The antibody Fv covered a patch of a DUF6883 domain-containing protein from Acidobacteriota, made up of two strand segments, the turn joining them and a nearby helix, with loops at the edges. The structures and binding outcomes described here were all computed, and none was tested experimentally.

Target sequence: MRLPNAERALIDRTKLEGYLLSTAHPIGRFKARFFAALGFTADHWEVLEEALREQHLHQDAEAGVQDEQGQRFSIRAILRGPTGASEMMVSVWFMRTGEDHARFVTAYPGETK

Starting design: VH: QVQLVQSGAEVKKPGASVKVSCKASGYTSTYYAIHWVRQAPGQGLEYMGWILPLYGITNYAQKFQGRVTMTRDTSISTVYMEVRRLRSDDTAVYYCATWSYNKEVWGQGTLVTVSS VL: DIVMTQSPSSLSASVGDRVTITCRASQNVSINLHWYQHEPGKAPKLLIYAADQLAGGVTSRFSGSGSGTDFTLTISTLQPEDFATYYCLQSRGNSHTFGGGTKVDIK

Computed backbone of the complex, before any changes:
């Protein structure tokens, strides 16, 4: 399935700059190494946003946990970075109850076989 | 349209250095690496390394570590690749390339001939 | 650096043939395996990236498969313009390495 109204999905700068790409964030710093190996850096978080929108956002999504807060989605697809390296990645999105579009939550390395 | 235009052919003596330029024309992202690849006569493709032009961050293949230097001048959208202490087996066509999303752009190649 | 073993080193084929070329990596490269076509006097051309993704503008006669250490390029129906040399390239992390190449000649 596709992410609902994917063209209107929200990607908060702080999720990228302050979390996924931050070497100082207490949790996100472990993910920052994954993205750094692809060539993404916090100083240019917009490069990762563009890559997510162009390469990931419109790929097949899988609906996950739903509760009174909203509906989770995950997208498993390839991400190619500025260094030319590619990796399978999972991005996680959340659609709040009452909204018709998703918000970026996080991303992490996908398993390959 | 993005194009990569390289400097012209060069003839060098053993022990000299060569510096090949690669200029991007059209719109290119300074965030994506410029890669360098060479091919000696009768041989396969050989990967040399890459540079991220915005930061000047480089990575060199082990064979070229210590002999190759890549630099950039972002004001003219140009990267440079220099090979020092040239030997006759450095005779090759040298290519620069960049990758954007699902398309690669290659320079036209620069023949470097090393002979006494 | 990771060693890429590409086979065969050369092959002869006719227009219309199905051609299969393989690469084996000395270490797990995940999906970081790309395929290039190269003709003398021209720059290399990317065919397949990330093991099985068709590059922009490339005909669907080309396909790639594999992950980890074993990879295959397939040309489903060989055309006259496909007589060239083919290379795999691994790009795991910052390291990159070409295979030795496979020359595809007309039979």

Residues were numbered sequentially along each chain, not by an antibody numbering scheme. Binder residues are marked VH or VL, and unmarked residues belong to the target. Each variant was built from the running best and compared with it.

## Variant 1: VH 31 and VL 93

Changing VH tyrosine 31 to phenylalanine (CDR-H1) and VL glycine 93 to arginine (CDR-L3) left predicted binding about the same, and the starting design remained the running best. VH Phe31 rested against His44 and Val47 as the tyrosine had, but lacked the hydroxyl that bonded to Glu46. VL Arg93, like the glycine, only grazed the target. The bond to Glu46 therefore appeared dispensable.

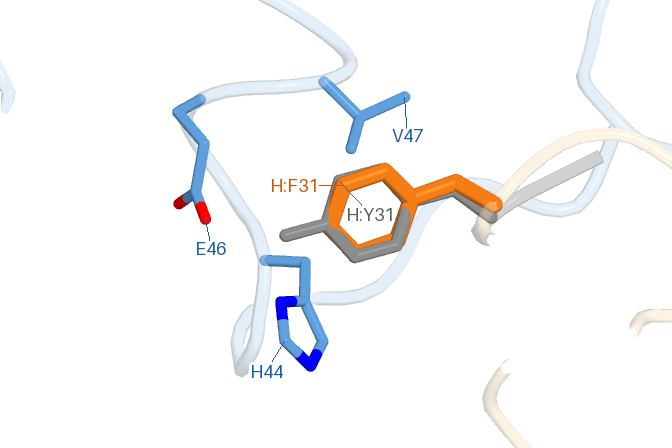
VH tyrosine 31 to phenylalanine beside His44, Glu46 and Val47, with the old side chain in gray, the new one in orange and target residues in blue. In every panel, a dashed line is a polar contact in that particular model; the text follows the consensus of the predictions, so the two can differ.

## Variant 2: VL 91

VL serine 91 to arginine, in CDR-L3, made no clear difference in silico and was not kept. The serine had lightly brushed Gly84 and Ala85, whereas the arginine brought a positive charge close to Arg80. Like charges repel, but no net penalty emerged, perhaps because these long side chains can adjust.

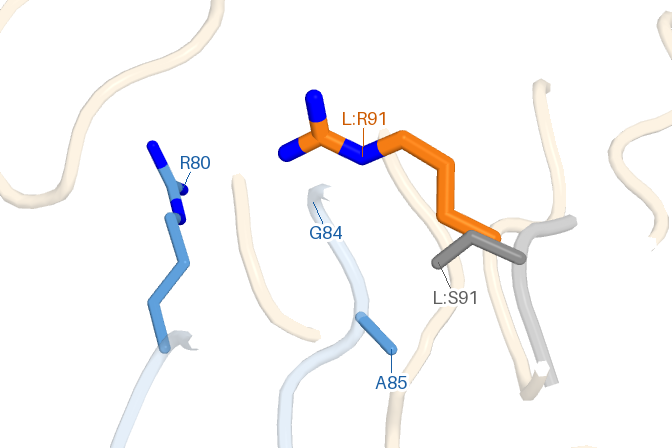
VL serine 91 to arginine, shown with Arg80, Gly84 and Ala85.

## Variant 3: VL 91 and VL 94

A variant combining VL serine 91 to aspartate and VL asparagine 94 to serine, both in CDR-L3, underperformed in silico and was dropped. The original residues had made only marginal contact, VL Ser91 with Gly84 and Ala85, and VL Asn94 with Thr83. The new complex could not be modelled reliably, so the contacts offered no explanation.

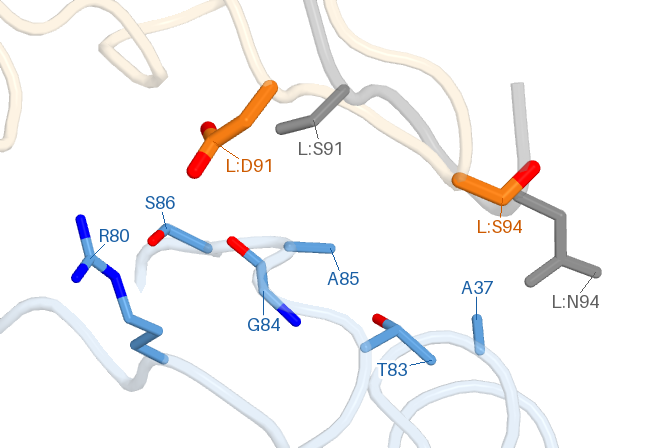
VL serine 91 to aspartate and VL asparagine 94 to serine, near Arg80 and the stretch from Thr83 to Ser86.

## Variant 4: VH 31 and VL 49

Together, VH tyrosine 31 to serine (CDR-H1) and VL tyrosine 49 to arginine (framework) were predicted to boost binding, and both entered the running best. The small VH Ser31 still touched Val47 but gave up the tyrosine's contacts with His44 and Glu46. VL Tyr49 had made no consistent contact, and its replacement lay near the like-charged Arg80. Elsewhere, VL Ser30 gained a hydrogen bond to Glu87, while VL Ala50 left Ile78. Neither new side chain made an obviously favorable addition, so the benefit may have been indirect and could not be assigned to either change.

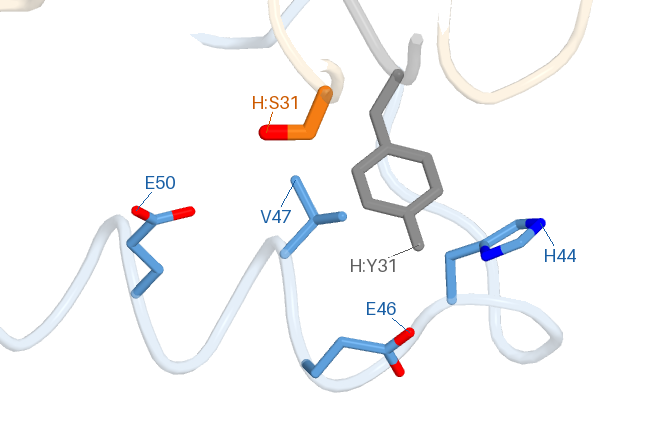
VH tyrosine 31 to serine, shown with His44, Glu46, Val47 and Glu50.

## Variant 5: VH 54

VH leucine 54 to tyrosine, in CDR-H2, was predicted to diminish binding and was not retained. The leucine had lain against His44, but in this model the tyrosine found no stable partner. A compact aliphatic side chain may have fitted this edge of the site more readily than a long, rigid phenol.

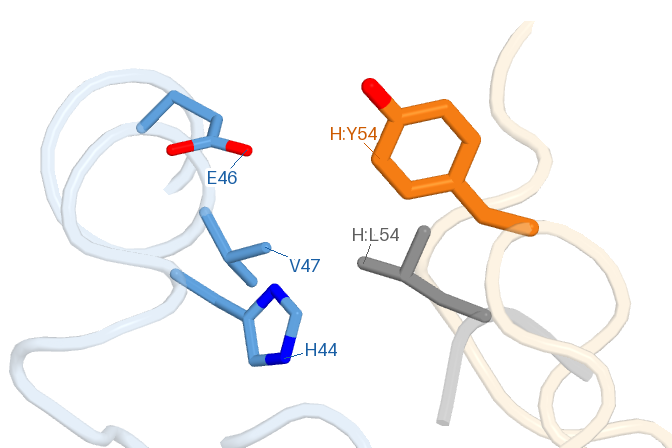
VH leucine 54 to tyrosine, shown with His44, Glu46 and Val47.

## Variant 6: VL 32

With VL asparagine 32 changed to serine in CDR-L1, the design outperformed the running best in silico and replaced it. The serine preserved the hydrogen bond to the Ser86 backbone while shedding the asparagine's packing against that residue. VL Ser91 now nestled against Gly84 and formed a backbone-to-backbone hydrogen bond with Ala85. VL Ala50 returned to Ile78, although VH Leu54 lost His44. The shorter side chain plausibly let VL settle closer to the exposed backbone of the strand.

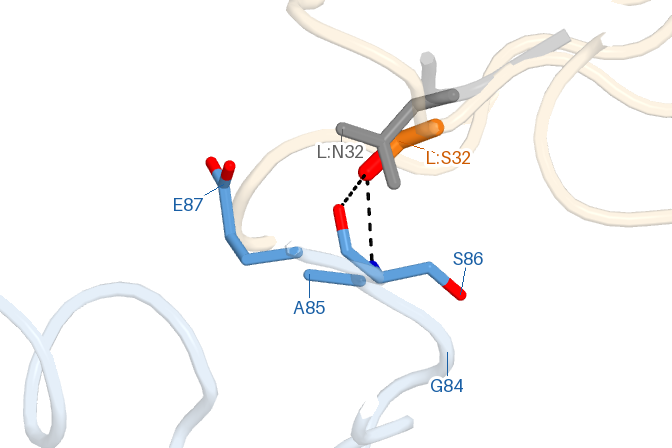
VL asparagine 32 to serine beside Gly84, Ala85, Ser86 and Glu87.

## Variant 7: VL 91

VL serine 91 to histidine, in CDR-L3, underperformed in silico, so the serine stayed. The histidine still bonded to the Gly84 backbone and lay against Gly84 and Ala85, but the backbone pairing with Ala85 disappeared. VL Ile31 also lost Ile78 and Ser86, while VH Leu54 regained His44. The rigid ring may have disturbed the fit along the strand. Size alone seemed an insufficient explanation, since arginine had been tolerated here, albeit before that pairing formed.

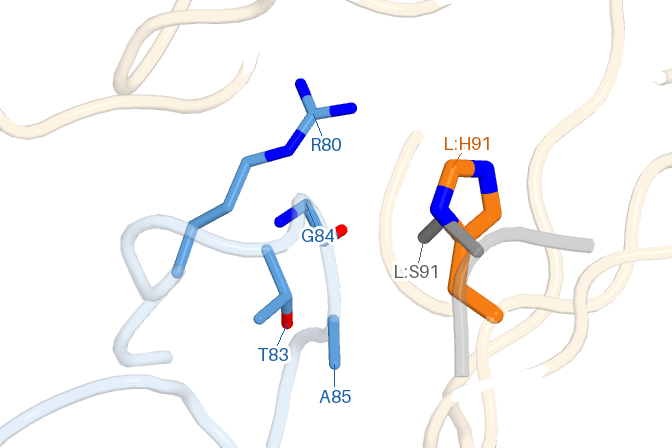
VL serine 91 to histidine, shown with Arg80, Thr83, Gly84 and Ala85.

## Variant 8: VH 104 and VL 96

Pairing VH glutamate 104 to glutamine (CDR-H3) with VL histidine 96 to glutamine (CDR-L3) was predicted to diminish binding sharply, and both were discarded. VH Glu104 had formed a salt bridge with Arg80, which a neutral amide cannot reproduce, and VL His96 had hydrogen-bonded to the Thr83 backbone. No dependable binding pose emerged. Losing either interaction, or both, could have been responsible.

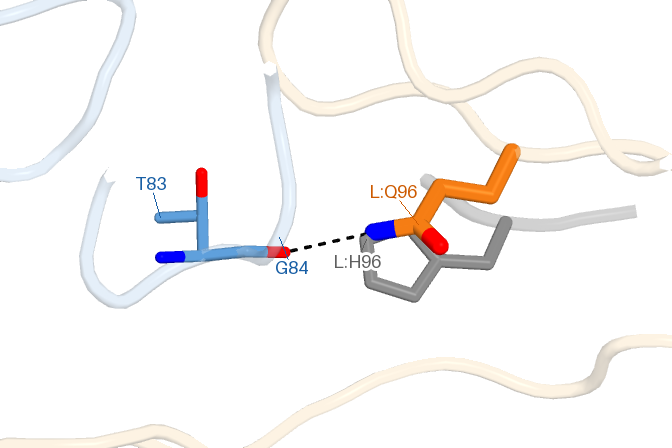
VL histidine 96 to glutamine, shown with Thr83 and Gly84.

## Variant 9: VH 100

Predicted binding held roughly level after VH serine 100 was changed to histidine in CDR-H3, and the running best stood. Both side chains only skimmed Arg80, suggesting that this position contributed little directly. VL Ile31 lost its packing with Ser86, and VL Ser91 its packing with Gly84, at no evident cost.

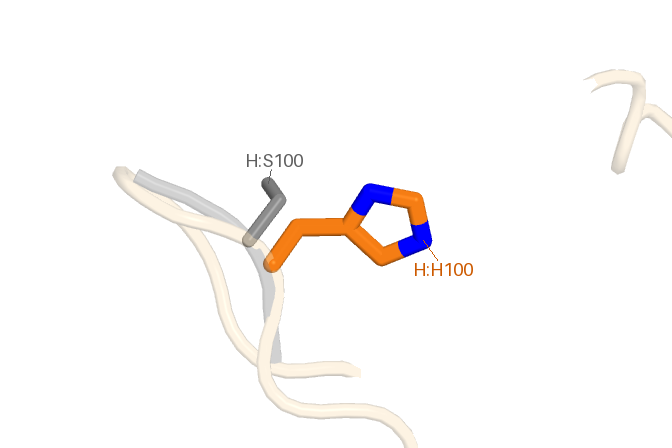
VH serine 100 to histidine, with no target residue near enough to be drawn.

## Variant 10: VH 99 and VL 93

VH tryptophan 99 to tyrosine (CDR-H3), combined with VL glycine 93 to tyrosine (CDR-L3), performed on a par with the running best in silico and was not adopted. VH Tyr99 lay against Arg80 as the tryptophan had, and VH Tyr32 joined it there. Either aromatic ring appeared adequate, consistent with the affinity of arginine's flat, charged group for ring faces. VL position 93 engaged the target with neither glycine nor tyrosine.

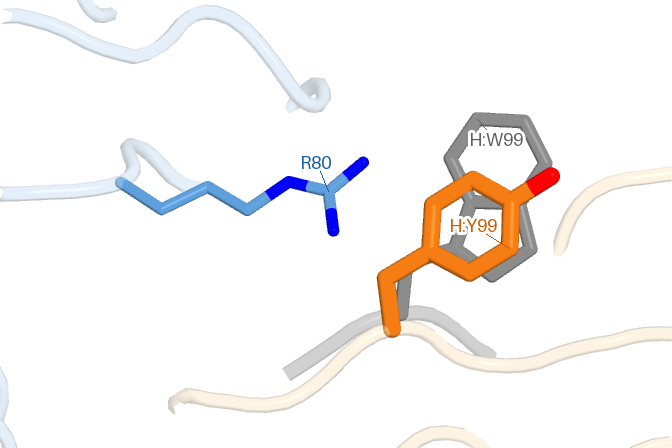
VH tryptophan 99 to tyrosine beside Arg80.

## Variant 11: VH 29 and VH 52

The variant carrying VH serine 29 to isoleucine (CDR-H1) and VH leucine 52 to phenylalanine (CDR-H2) underperformed by a wide margin in silico and was set aside. VH Ser29 had sat at the fringe near Glu50, while VH Leu52 had pressed against Pro82 and Thr83 at the turn. The variant could not be placed on the target with confidence. A larger ring might have crowded the turn, or a hydrophobic residue might have been unwelcome near Glu50, but the effects were not separable.

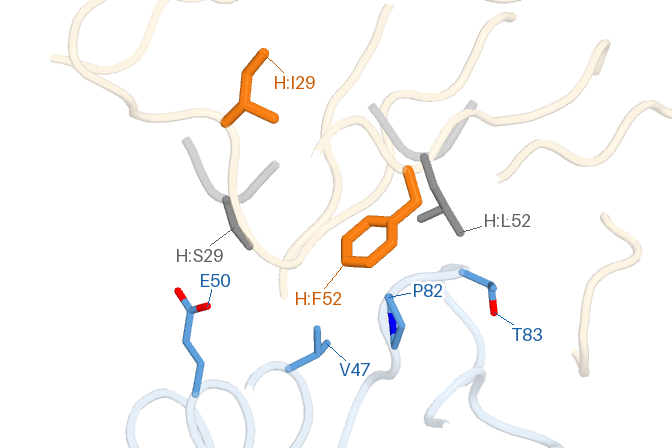
VH leucine 52 to phenylalanine and VH serine 29 to isoleucine, shown with Val47, Glu50, Pro82 and Thr83.

## Variant 12: VH 55

Changing VH tyrosine 55 to isoleucine in CDR-H2 had no appreciable effect on predicted binding, leaving the running best unchanged. The isoleucine maintained the packing against His44 but could not supply the tyrosine's hydrogen bond to it. Nonpolar contact with the histidine ring appeared sufficient.

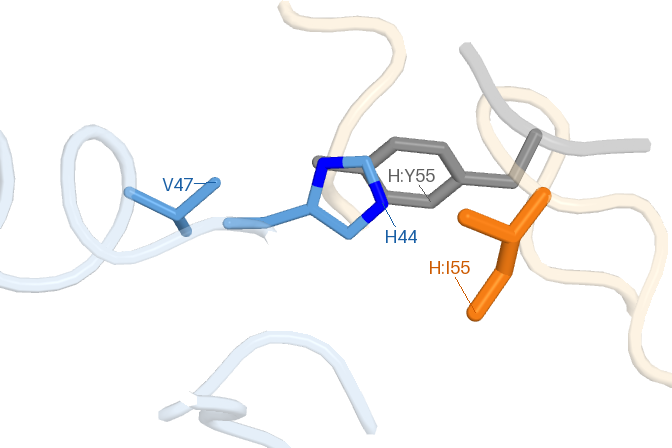
VH tyrosine 55 to isoleucine, shown with His44 and Val47.

## Variant 13: VH 52 and VH 101

VH leucine 52 to serine (CDR-H2) and VH tyrosine 101 to glutamine (CDR-H3) were together predicted to diminish binding greatly, and neither was kept. VH Ser52 no longer reached Pro82 or Thr83, and VH Gln101 traded the tyrosine's packing against Gln55 for a glancing contact with Glu54. VH Leu54 regained His44, but VL Ile31 lost Ser86, and VL Ser91 lost both its Gly84 packing and its backbone bond to Ala85. Removing the hydrophobic cover from the turn was a plausible cause, although neither change was tried alone.

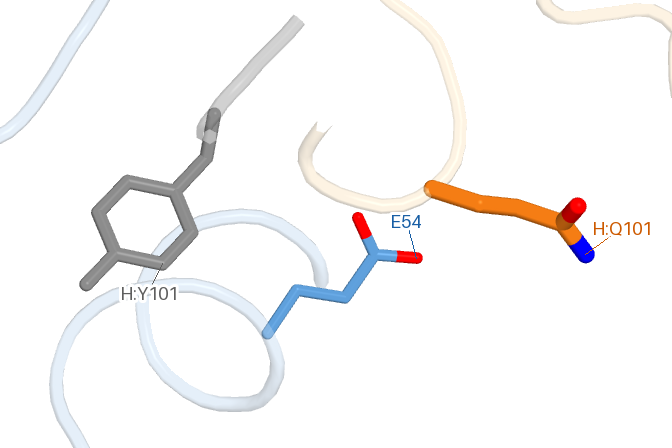
VH tyrosine 101 to glutamine near Glu54, with the old binder laid onto the new pose.

## Variant 14: VH 55 and VH 101

Combining VH tyrosine 55 to isoleucine (CDR-H2) with VH tyrosine 101 to arginine (CDR-H3) gave a design that outperformed the running best in silico, and both changes were carried forward. VH Ile55 again kept the packing against His44 without the hydrogen bond. VH Arg101 gave up Gln55 and only brushed Glu54, but neighboring VH Asn102 gained a hydrogen bond to the Glu54 backbone. VH Tyr32 came against Arg80 and VH Leu54 against His44, while VL packing with Ser86 and Gly84 was lost.

Because the isoleucine alone had been neutral, the gain pointed to the arginine or to the combination. Its positive charge may have suited the acidic helix face, although no salt bridge was modelled.

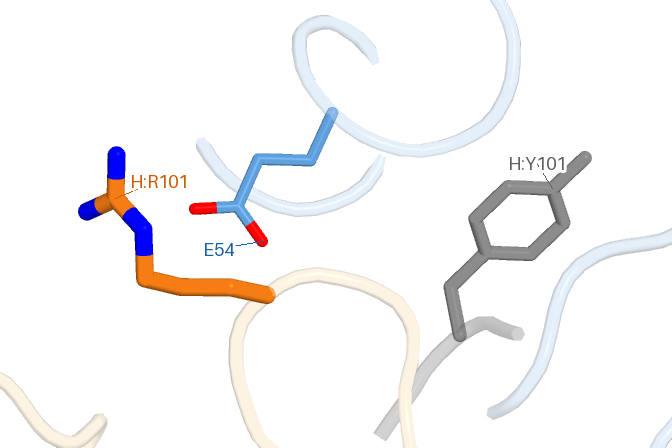
VH tyrosine 101 to arginine near Glu54, with the old binder laid onto the new pose.

## Variant 15: VH 54 and VL 96

A large drop in predicted binding followed VH leucine 54 to tyrosine (CDR-H2) together with VL histidine 96 to glutamine (CDR-L3), and the variant was rejected. The original residues had contacted His44 and the Thr83 backbone, respectively, and the new complex was too uncertain to interpret. The tyrosine alone had carried a smaller penalty in an earlier background, and both variants containing VL Gln96 fared very poorly. This suggested that VL His96 mattered, without isolating it.

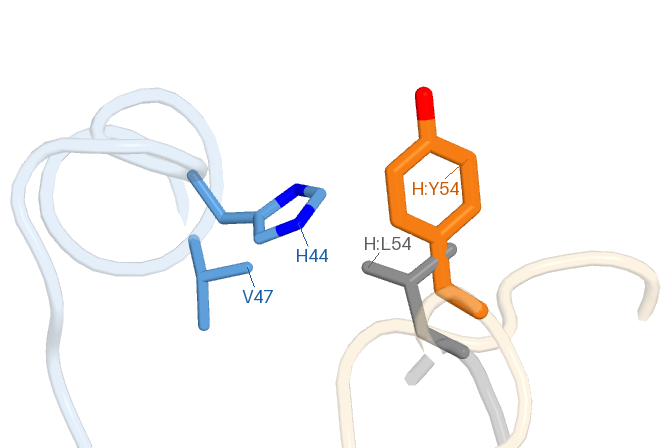
VH leucine 54 to tyrosine, shown with His44 and Val47.

## Variant 16: VH 54 and VH 101

When VH leucine 54 to tyrosine (CDR-H2) was joined by VH arginine 101 to proline (CDR-H3), the design underperformed in silico and was not kept. This time VH Tyr54 did lie against His44, and VH Pro101 met Gln55 instead of grazing Glu54. However, the VH Asn102 bond to Glu54 was lost, as were the VH Glu104 salt bridge and VH Tyr32 packing with Arg80. Proline restricts the backbone and may have reshaped CDR-H3, though the tyrosine could also have contributed.

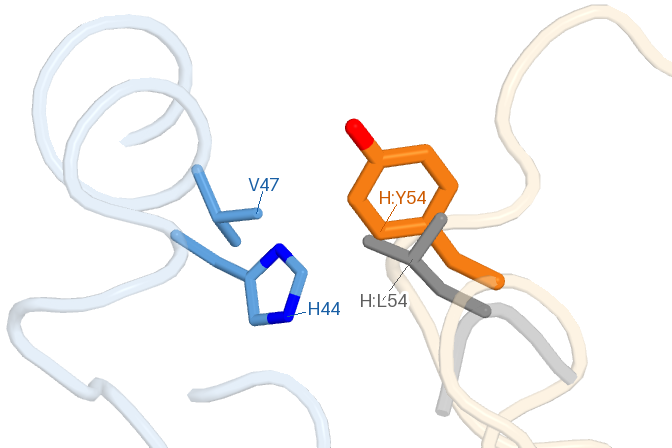
VH leucine 54 to tyrosine beside His44 and Val47.

## Variant 17: VH 33

VH alanine 33 to threonine, in CDR-H1, was predicted to diminish binding severely, and the alanine was retained. Its backbone had hydrogen-bonded to the backbone of Pro82, whereas the threonine scarcely reached that residue. Adjacent VH Tyr32 lost its bond to the Arg80 backbone and its packing with Arg80 and Gly81. New helix contacts, from VH Ser29 and VH Ser31 to Glu50 and from VH Leu54 to Val47, did not compensate. The branched side chain probably pushed the loop away from the turn.

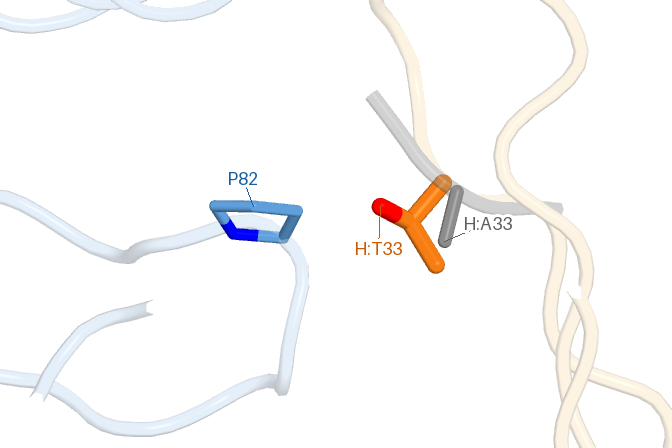
VH alanine 33 to threonine near Pro82, with the old binder laid onto the new pose.

## The resulting design

Variant 14 was the overall best. It carried VH Ser31, VH Ile55, VH Arg101, VL Ser32 and VL Arg49, and it far outperformed the starting design in silico, although its predicted interface was only moderately confident.

Final sequence: VH: QVQLVQSGAEVKKPGASVKVSCKASGYTSTSYAIHWVRQAPGQGLEYMGWILPLIGITNYAQKFQGRVTMTRDTSISTVYMEVRRLRSDDTAVYYCATWSRNKEVWGQGTLVTVSS VL: DIVMTQSPSSLSASVGDRVTITCRASQNVSISLHWYQHEPGKAPKLLIRAADQLAGGVTSRFSGSGSGTDFTLTISTLQPEDFATYYCLQSRGNSHTFGGGTKVDIK

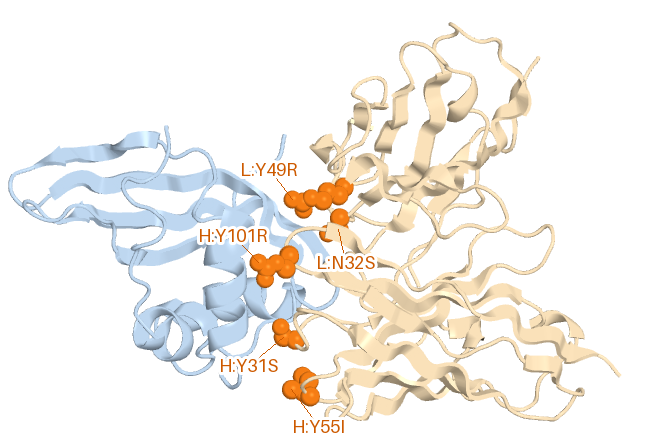
The final complex, with the target in pale blue, the binder in pale orange and side chains that differ from the start as orange spheres.

## What the predictions favored

The modelled interface centered on Arg80 through Glu87, much of it gripped by its backbone. The predictions favored small residues at these close approaches: VH Ala33 at Pro82, VL Ser32 at Ser86, and VL Ser91 at Gly84 and Ala85. VH Leu52 and VH Trp50 covered the turn, and VL His96 bonded to Thr83. Arg80 was met by aromatic rings at VH 32 and VH 99 and by acidic VH Glu104. Glu87 paired with VL Arg92 and VL Ser30, while VL Ile31 supplied hydrophobic contact with Ile78 and Met88.

At the edges, aliphatic side chains at VH 54 and VH 55 sufficed for His44, and arginine at VH 101 was favored near the acidic helix, where VH Asn102 bonded to Glu54. VL 93 and VH 100 tolerated the larger residues tried, without benefit.

The predictions argued against threonine at VH 33, histidine at VL 91 and tyrosine at VH 54. On the weaker evidence of paired changes, they also discouraged replacing VH Leu52, VH Glu104 or VL His96, or placing aspartate at VL 91 or proline at VH 101.